Engineer: The target is a YncE family protein from Bacillus cereus: PFGIALSPNGLTAYVTNFGDNTVSIVNLTTQIITGTIPTFNFPVDIAISPDGLTAYVTNVGDNTVSIVNLTTQAITGTIPAFNFPAYLTLSPNGLTAYVTNHTGNTVSIVSLTTQAITGTISGFN

The starting minibinder is: SLKKRVKKLARKAKKTKRLRQEMFEKVLNSEEFKDFDPNSPKDLKALFDAIGEKSPELQKLNQEIIDLLFNN

Modelled complex:
Amino acid sequence: PFGIALSPNGLTAYVTNFGDNTVSIVNLTTQIITGTIPTFNFPVDIAISPDGLTAYVTNVGDNTVSIVNLTTQAITGTIPAFNFPAYLTLSPNGLTAYVTNHTGNTVSIVSLTTQAITGTISGFN
Amino acid sequence: SLKKRVKKLARKAKKTKRLRQEMFEKVLNSEEFKDFDPNSPKDLKALFDAIGEKSPELQKLNQEIIDLLFNN
Repeated sequence: PFGIALSPNGLTAYVTNFGDNTVSIVNLTTQIITGTIPTFNFPVDIAISPDGLTAYVTNVGDNTVSIVNLTTQAITGTIPAFNFPAYLTLSPNGLTAYVTNHTGNTVSIVSLTTQAITGTISGFN
Repeated sequence: SLKKRVKKLARKAKKTKRLRQEMFEKVLNSEEFKDFDPNSPKDLKALFDAIGEKSPELQKLNQEIIDLLFNN
């Protein structure tokens, strides 16, 4: 396991499996894996929306962020054009993501409403 | 209790995220990875293996997270 995010209700954990290109779903009450979401591309970081319904997973293998519907446990979309996106944080209201592009030392600003990069912060050393 | 275990998990997850980011930089700037190709699945696996191998603190944190996830 590489990255982990907890659902807001504290009942579920989601764990990225970097080498297996999957995310494991863990029931925290029973402490068992209850499912696996496939077809990521070297997933590193994961964050869950405040309402608990959506996860965002960075993929360093193809420089994307996967959008995951946590009710259906399926990838429903992909945001492209990152540059080794190893770190992801959501704004408190869940409407914005900040994705650190390790190569190039920038941060992409992502609108989660439009599911698109809307800006880039530069100048980090 | 579940609430206490979840709080510990959240704290350790944040710490591993920070430490992993620091280890990316350290390993990518090493001589071993001077010819690193981010488009190579082999190089990606080697990088992330090295991050785990070179950080005893990250290894310990990962084991603690596994214990909190799957052991009482």

Analyst: All structures and outcomes here come from computed predictions of the complex, not from measurements.

Engineer: The first design combines F24H, F48V and F70N. Binder F24 sits against target V44, A86 and H102, F48 against target F2, F18, V44 and V60, and F70 against target V26 and I33. How does it fare?

Analyst: It scores far below the starting design, which remains the running best. H24 meets target F84 and H102 and hydrogen bonds to Y87. V48 keeps only target F2 and F18, and N70 just grazes target Q31. Lost hydrophobic contact is a likely cost, though no single mutation can be blamed.

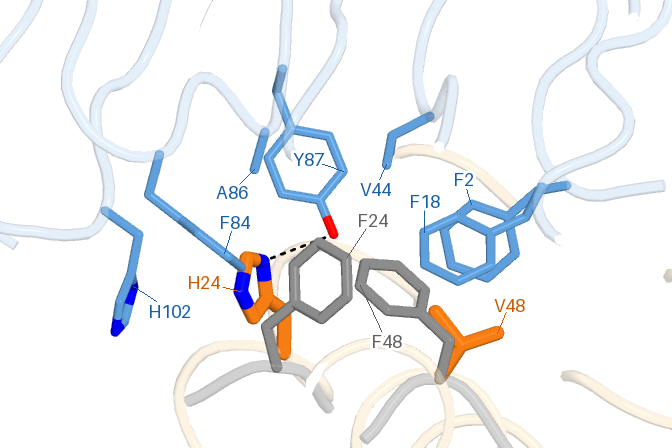
F24H and F48V near target F2, F18, V44, F84, Y87 and H102, with old side chains gray, new ones orange and target residues blue. Only one of the repeated predictions is pictured each time, with dashes for its possible hydrogen bonds; the text counts only contacts that most of the models share.

Engineer: What about F36Y, L44A and L69I? Binder F36 touches target F84, L44 covers target F42, V60 and F84, and L69 meets target I4.

Analyst: The predicted effect is negative. Y36 keeps its partner and I69 adds target V26 and L28, but A44 no longer reaches target F42. Shortening that leucine may outweigh the gains.

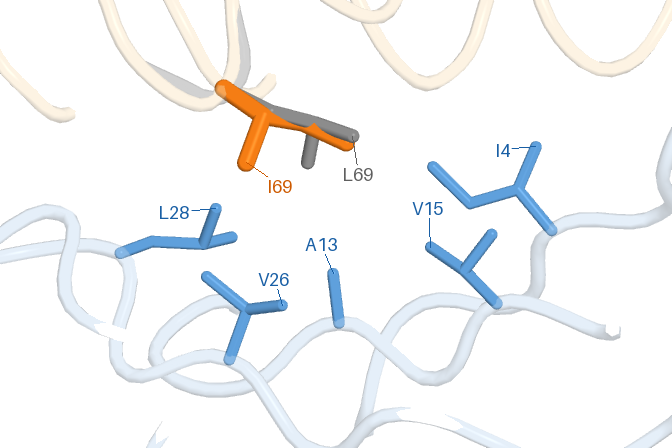
L69I beside target I4, V26 and L28.

Engineer: Take K17A alone. This lysine in the binder's first helix forms a salt bridge with target D45, hydrogen bonds to the L88 backbone and lies against Y87.

Analyst: The calculation disfavors it. Alanine retains only the target Y87 contact, and binder R20 also loses its salt bridge to target D45. The lysine's reach and positive charge probably both matter beside that acid.

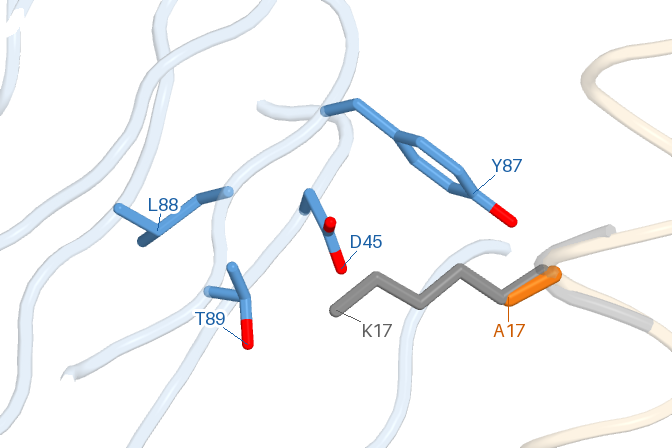
K17A with target D45, Y87 and L88.

Engineer: And K45R, I66V and N71D? Binder K45 rests on target F42, while I66 and N71 only brush target P1 and Q31, respectively.

Analyst: The design scores about level with the running best, so it is not adopted. All three positions keep their contacts. The salt bridge from binder R20 disappears again, suggesting that it is not essential.

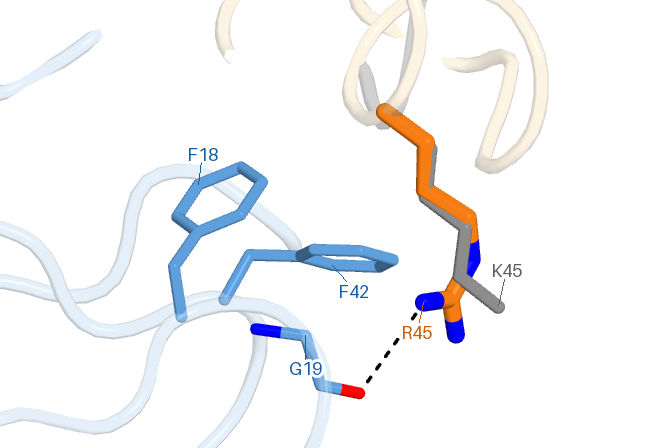
K45R near target F18 and F42.

Engineer: Next come L9K, F24Y and E25D. Binder L9 lies at the edge of target I4, L6 and L28, F24 contacts target V44, A86 and H102, and E25 skims that histidine.

Analyst: This is strongly disfavored by the calculation, which cannot place the binder reliably. A charge beside hydrophobic target residues could be responsible, as could the added tyrosine hydroxyl.

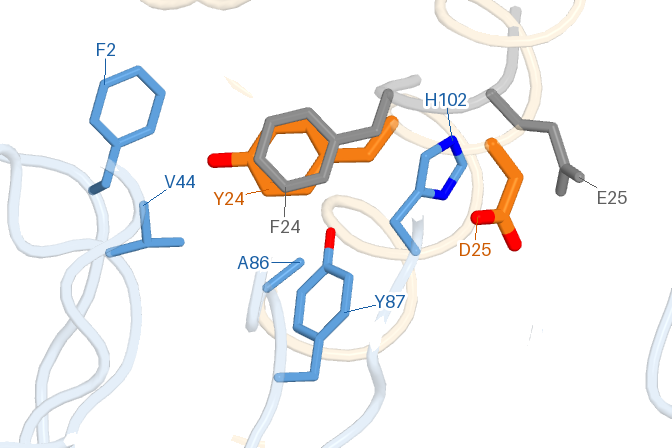
F24Y and E25D near target V44, A86, Y87 and H102.

Engineer: Suppose K17A comes with A13R and K45I. Binder A13 hardly reaches target I4, K17 pairs with target D45, and K45 leans on target F42.

Analyst: The modelled interaction gets weaker. R13 forms its own salt bridge with target D45 and hydrogen bonds to the I4 and I46 backbones, while I45 stays on target F42. Those new bonds apparently cannot offset the combined changes, including the loss of binder K17.

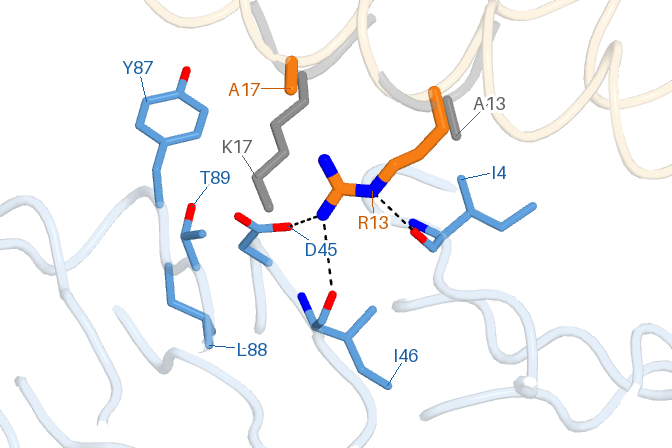
A13R and K17A around target I4, D45, I46 and Y87.

Engineer: What does L9Y do alone, given the leucine's faint contact with target I4, L6 and L28?

Analyst: It has a large negative predicted effect, and no dependable binding arrangement emerges. The leucine's sparse contacts don't explain that, though there may be too little room for a ring.

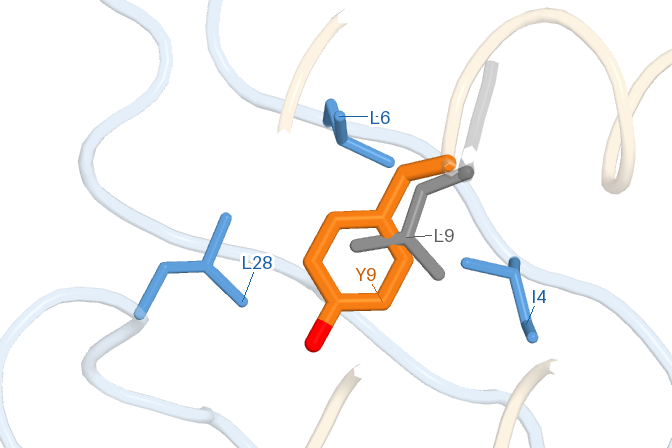
L9Y facing target I4, L6 and L28.

Engineer: How about L44F, replacing the leucine in the binder's second helix that covers target F42, V60 and F84?

Analyst: It scores below the running best. Phenylalanine keeps target V60 and F84, but both it and binder K45 lose target F42. The rigid ring seems to fit this hydrophobic patch less well than leucine.

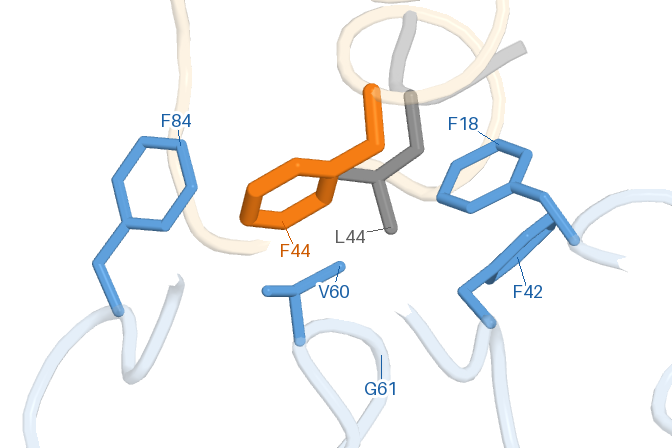
L44F among target F42, V60 and F84.

Engineer: Now E25D by itself, where the binder's glutamate only skims target H102.

Analyst: The predicted effect is neutral, and the mutation is not kept. Aspartate settles against target H102 and hydrogen bonds to it, perhaps gaining little over bonding to water. The earlier setback involving E25D therefore more likely arose from L9K or F24Y.

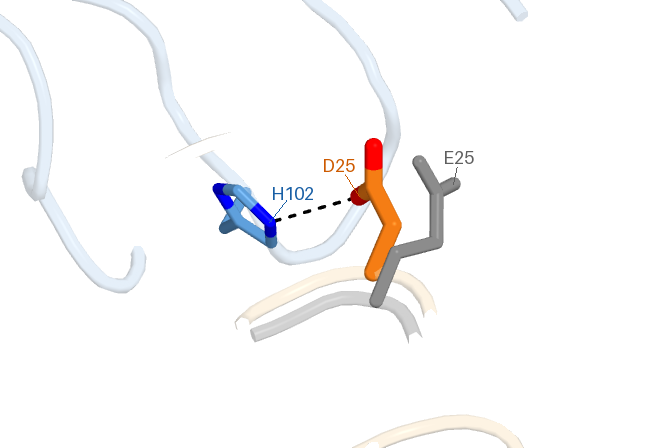
E25D next to target H102.

Engineer: Consider L9E, L28E and L44F. Binder L9 borders target I4, L6 and L28, the binder's own L28 touches target H102, and L44 covers target F42, V60 and F84.

Analyst: The design scores far below the running best, with the binder's placement uncertain. L44F alone costs less, so the glutamates probably add to the damage. Burying a charge is expensive, but their separate effects are unknown.

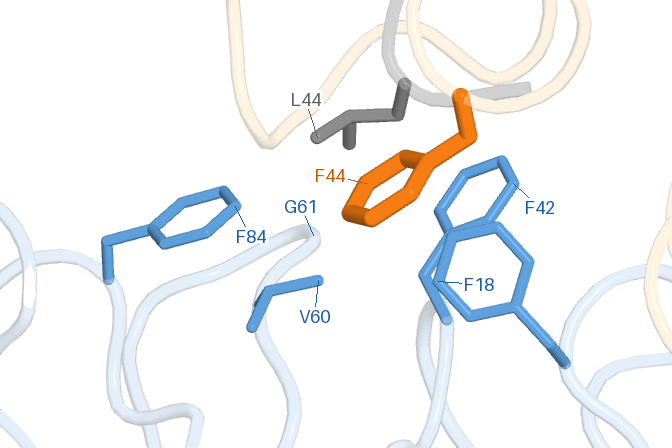
L44F near target F42, V60 and F84, with the variant overlaid on the earlier design's pose.

Engineer: Binder Q21 lies against target Y87. What happens with Q21E?

Analyst: The modelled interaction is essentially unchanged, so glutamine stays. Glutamate holds on to target Y87 and adds a hydrogen bond to H102. As with E25D, bonding to this histidine brings no evident benefit.

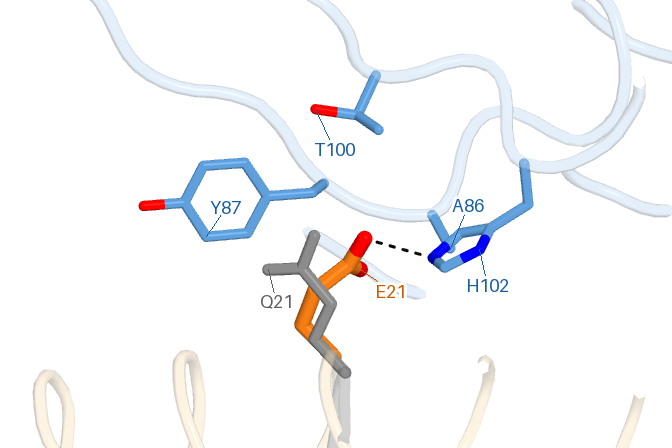
Q21E with target Y87 and H102.

Engineer: Then V6F, L44Y and F70Q? Binder V6 sits on target G10, L44 on target F42, V60 and F84, and F70 on target V26 and I33.

Analyst: The modelled interaction gets much weaker. F6 spreads onto target L6 and L28. Y44 hydrogen bonds to the target V60 backbone but loses F42, and Q70 gives up both hydrophobic partners, making only a backbone hydrogen bond to target Q31. The new polar bonds may be poor substitutes for that packing.

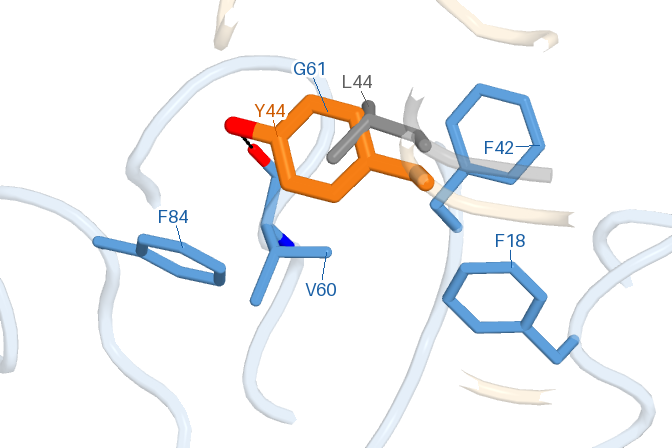
L44Y near target F42, V60 and F84.

Engineer: What of N71D alone, at a binder position that scarcely meets target Q31?

Analyst: The calculation is indifferent, and the running best stands. Aspartate is just as distant from the target, so its charge probably stays in water.

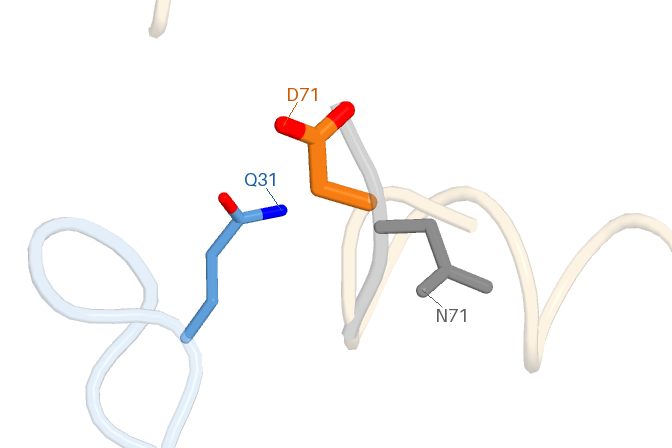
N71D beside target Q31.

Engineer: And V6D, replacing the valine that sits on the target's loop at G10?

Analyst: The predicted effect is strongly negative. Aspartate only grazes target L6, G10 and L28, while binder L2 loses target L28 and binder R5 loses its packing against target Q31. A charge in these nonpolar surroundings likely unsettles this end of the helix.

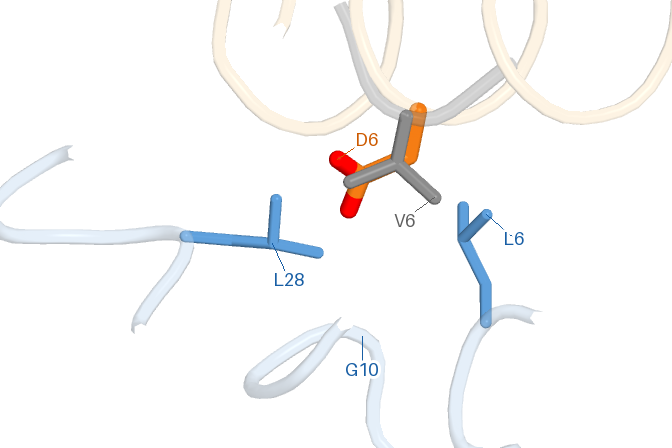
V6D near target L6, G10 and L28.

Engineer: In the binder's third helix, N62 hardly reaches target P1. How does N62Q fare?

Analyst: It scores above the starting design and becomes the running best. Glutamine lies against target P1 and F2 and hydrogen bonds to the F2 backbone. Binder L44, I51 and I66 also gain contacts with target F18, P1 and F2, respectively. One extra methylene seems to bring the amide within reach.

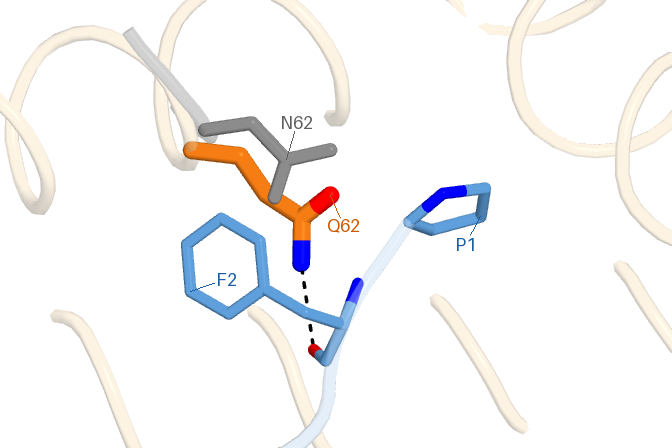
N62Q with target P1 and F2.

Engineer: With Q62 in place, what about L44Y, I65A and L68I? Binder L44 now touches target F18, F42 and F84, I65 touches target F2, and L68 makes a backbone hydrogen bond to target Q31.

Analyst: The calculation heavily disfavors this design. Y44 keeps target F42 and bonds to the V60 backbone, but leaves F18 and F84. A65 loses target F2, while I68 preserves the backbone bond. Reduced packing on the target's phenylalanines may explain the drop.

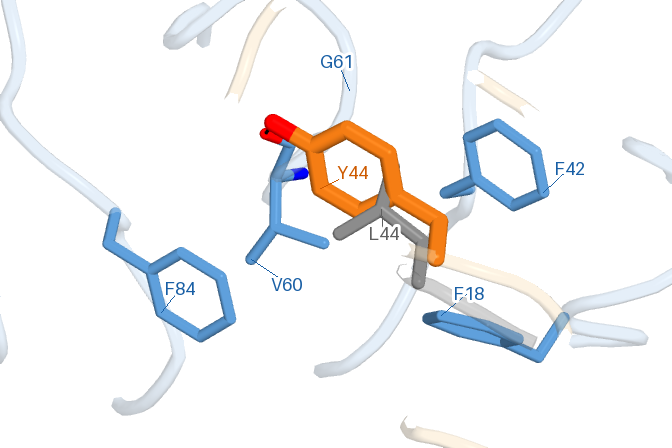
L44Y among target F18, F42, V60, G61 and F84.

Engineer: Take A13W, where the binder's alanine makes only slight contact with target I4.

Analyst: It scores well below the running best, a large drop with no trustworthy placement of the binder. Flexible arginine could be accommodated here earlier, but a broad, rigid tryptophan probably crowds the target strand.

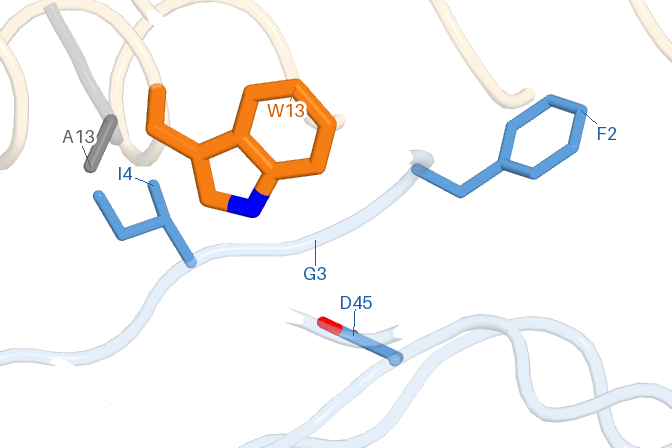
A13W near target F2, I4 and D45.

Engineer: What about R20H, F24H and F48Y? Binder R20 bonds to the target F2 backbone and forms a salt bridge with D45. F24 now contacts target V44, F84 and A86, and F48 contacts target P1, F18 and V44.

Analyst: The modelled interaction gets stronger, making this the running best. H20 rests on target F2 and hydrogen bonds to Y87 in place of the old polar links. H24 meets target F84, A86, Y87 and H102, and Y48 keeps target F18 and V44, although binder Q62 loses target P1. Rings with polar groups may suit this mixed surface, but no one mutation can be credited. F24H also appeared in the first design, so its value may depend on its neighbors.

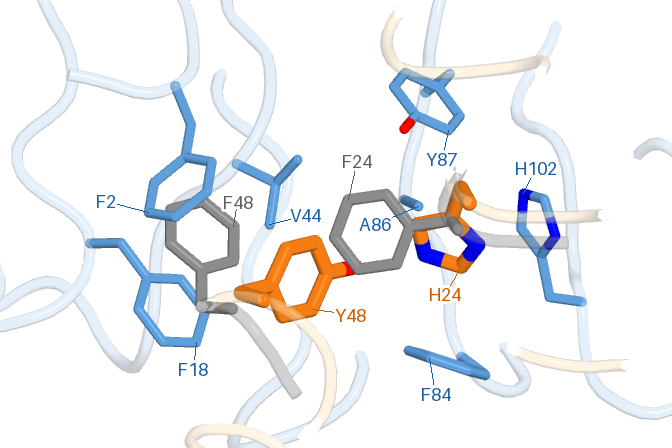
F24H and F48Y with target F18, V44, F84, A86, Y87 and H102.

Engineer: Which design is best overall?

Analyst: That last one, which carries R20H, F24H, F48Y and N62Q. It scores far above the start, and its interface is predicted with confidence.

Its sequence is: SLKKRVKKLARKAKKTKRLHQEMHEKVLNSEEFKDFDPNSPKDLKALYDAIGEKSPELQKLQQEIIDLLFNN

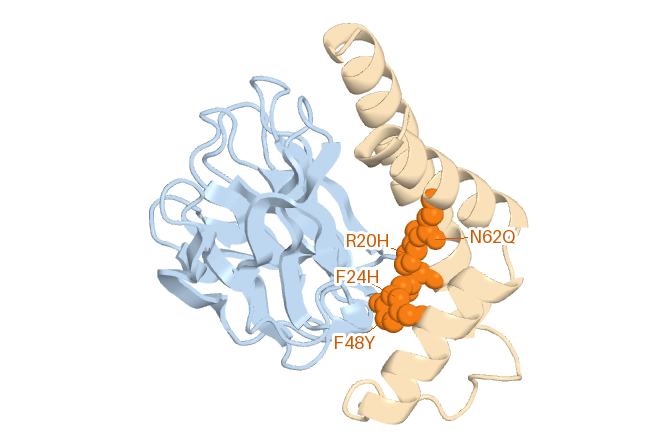
The final complex, with the target pale blue, the binder pale orange and side chains that differ from the start as orange spheres.

Engineer: So what does this target want from a binder?

Analyst: The predictions favor hydrophobic coverage with a few well-placed polar groups. On the binder, that means leucine at 44 over target F42, V60 and F84, lysine at 17 beside target D45, and glutamine at 62, within reach of target F2. Histidines at 20 and 24 near target Y87 are favored as a set with tyrosine at 48 over target F18 and V44. Binder F70 on target V26 and I33 also seems worth keeping, though it only changes alongside other mutations.

They favor keeping binder V6, L9 and A13, even though their contacts look modest. The calculation disfavors aspartate at 6, large rings at 9, 13 or 44, and removing the lysine at 17, and charges at 9 are suspect too. Acidic swaps at binder positions 21, 25 and 71 are tolerated, but bring no predicted gain even when they add a hydrogen bond.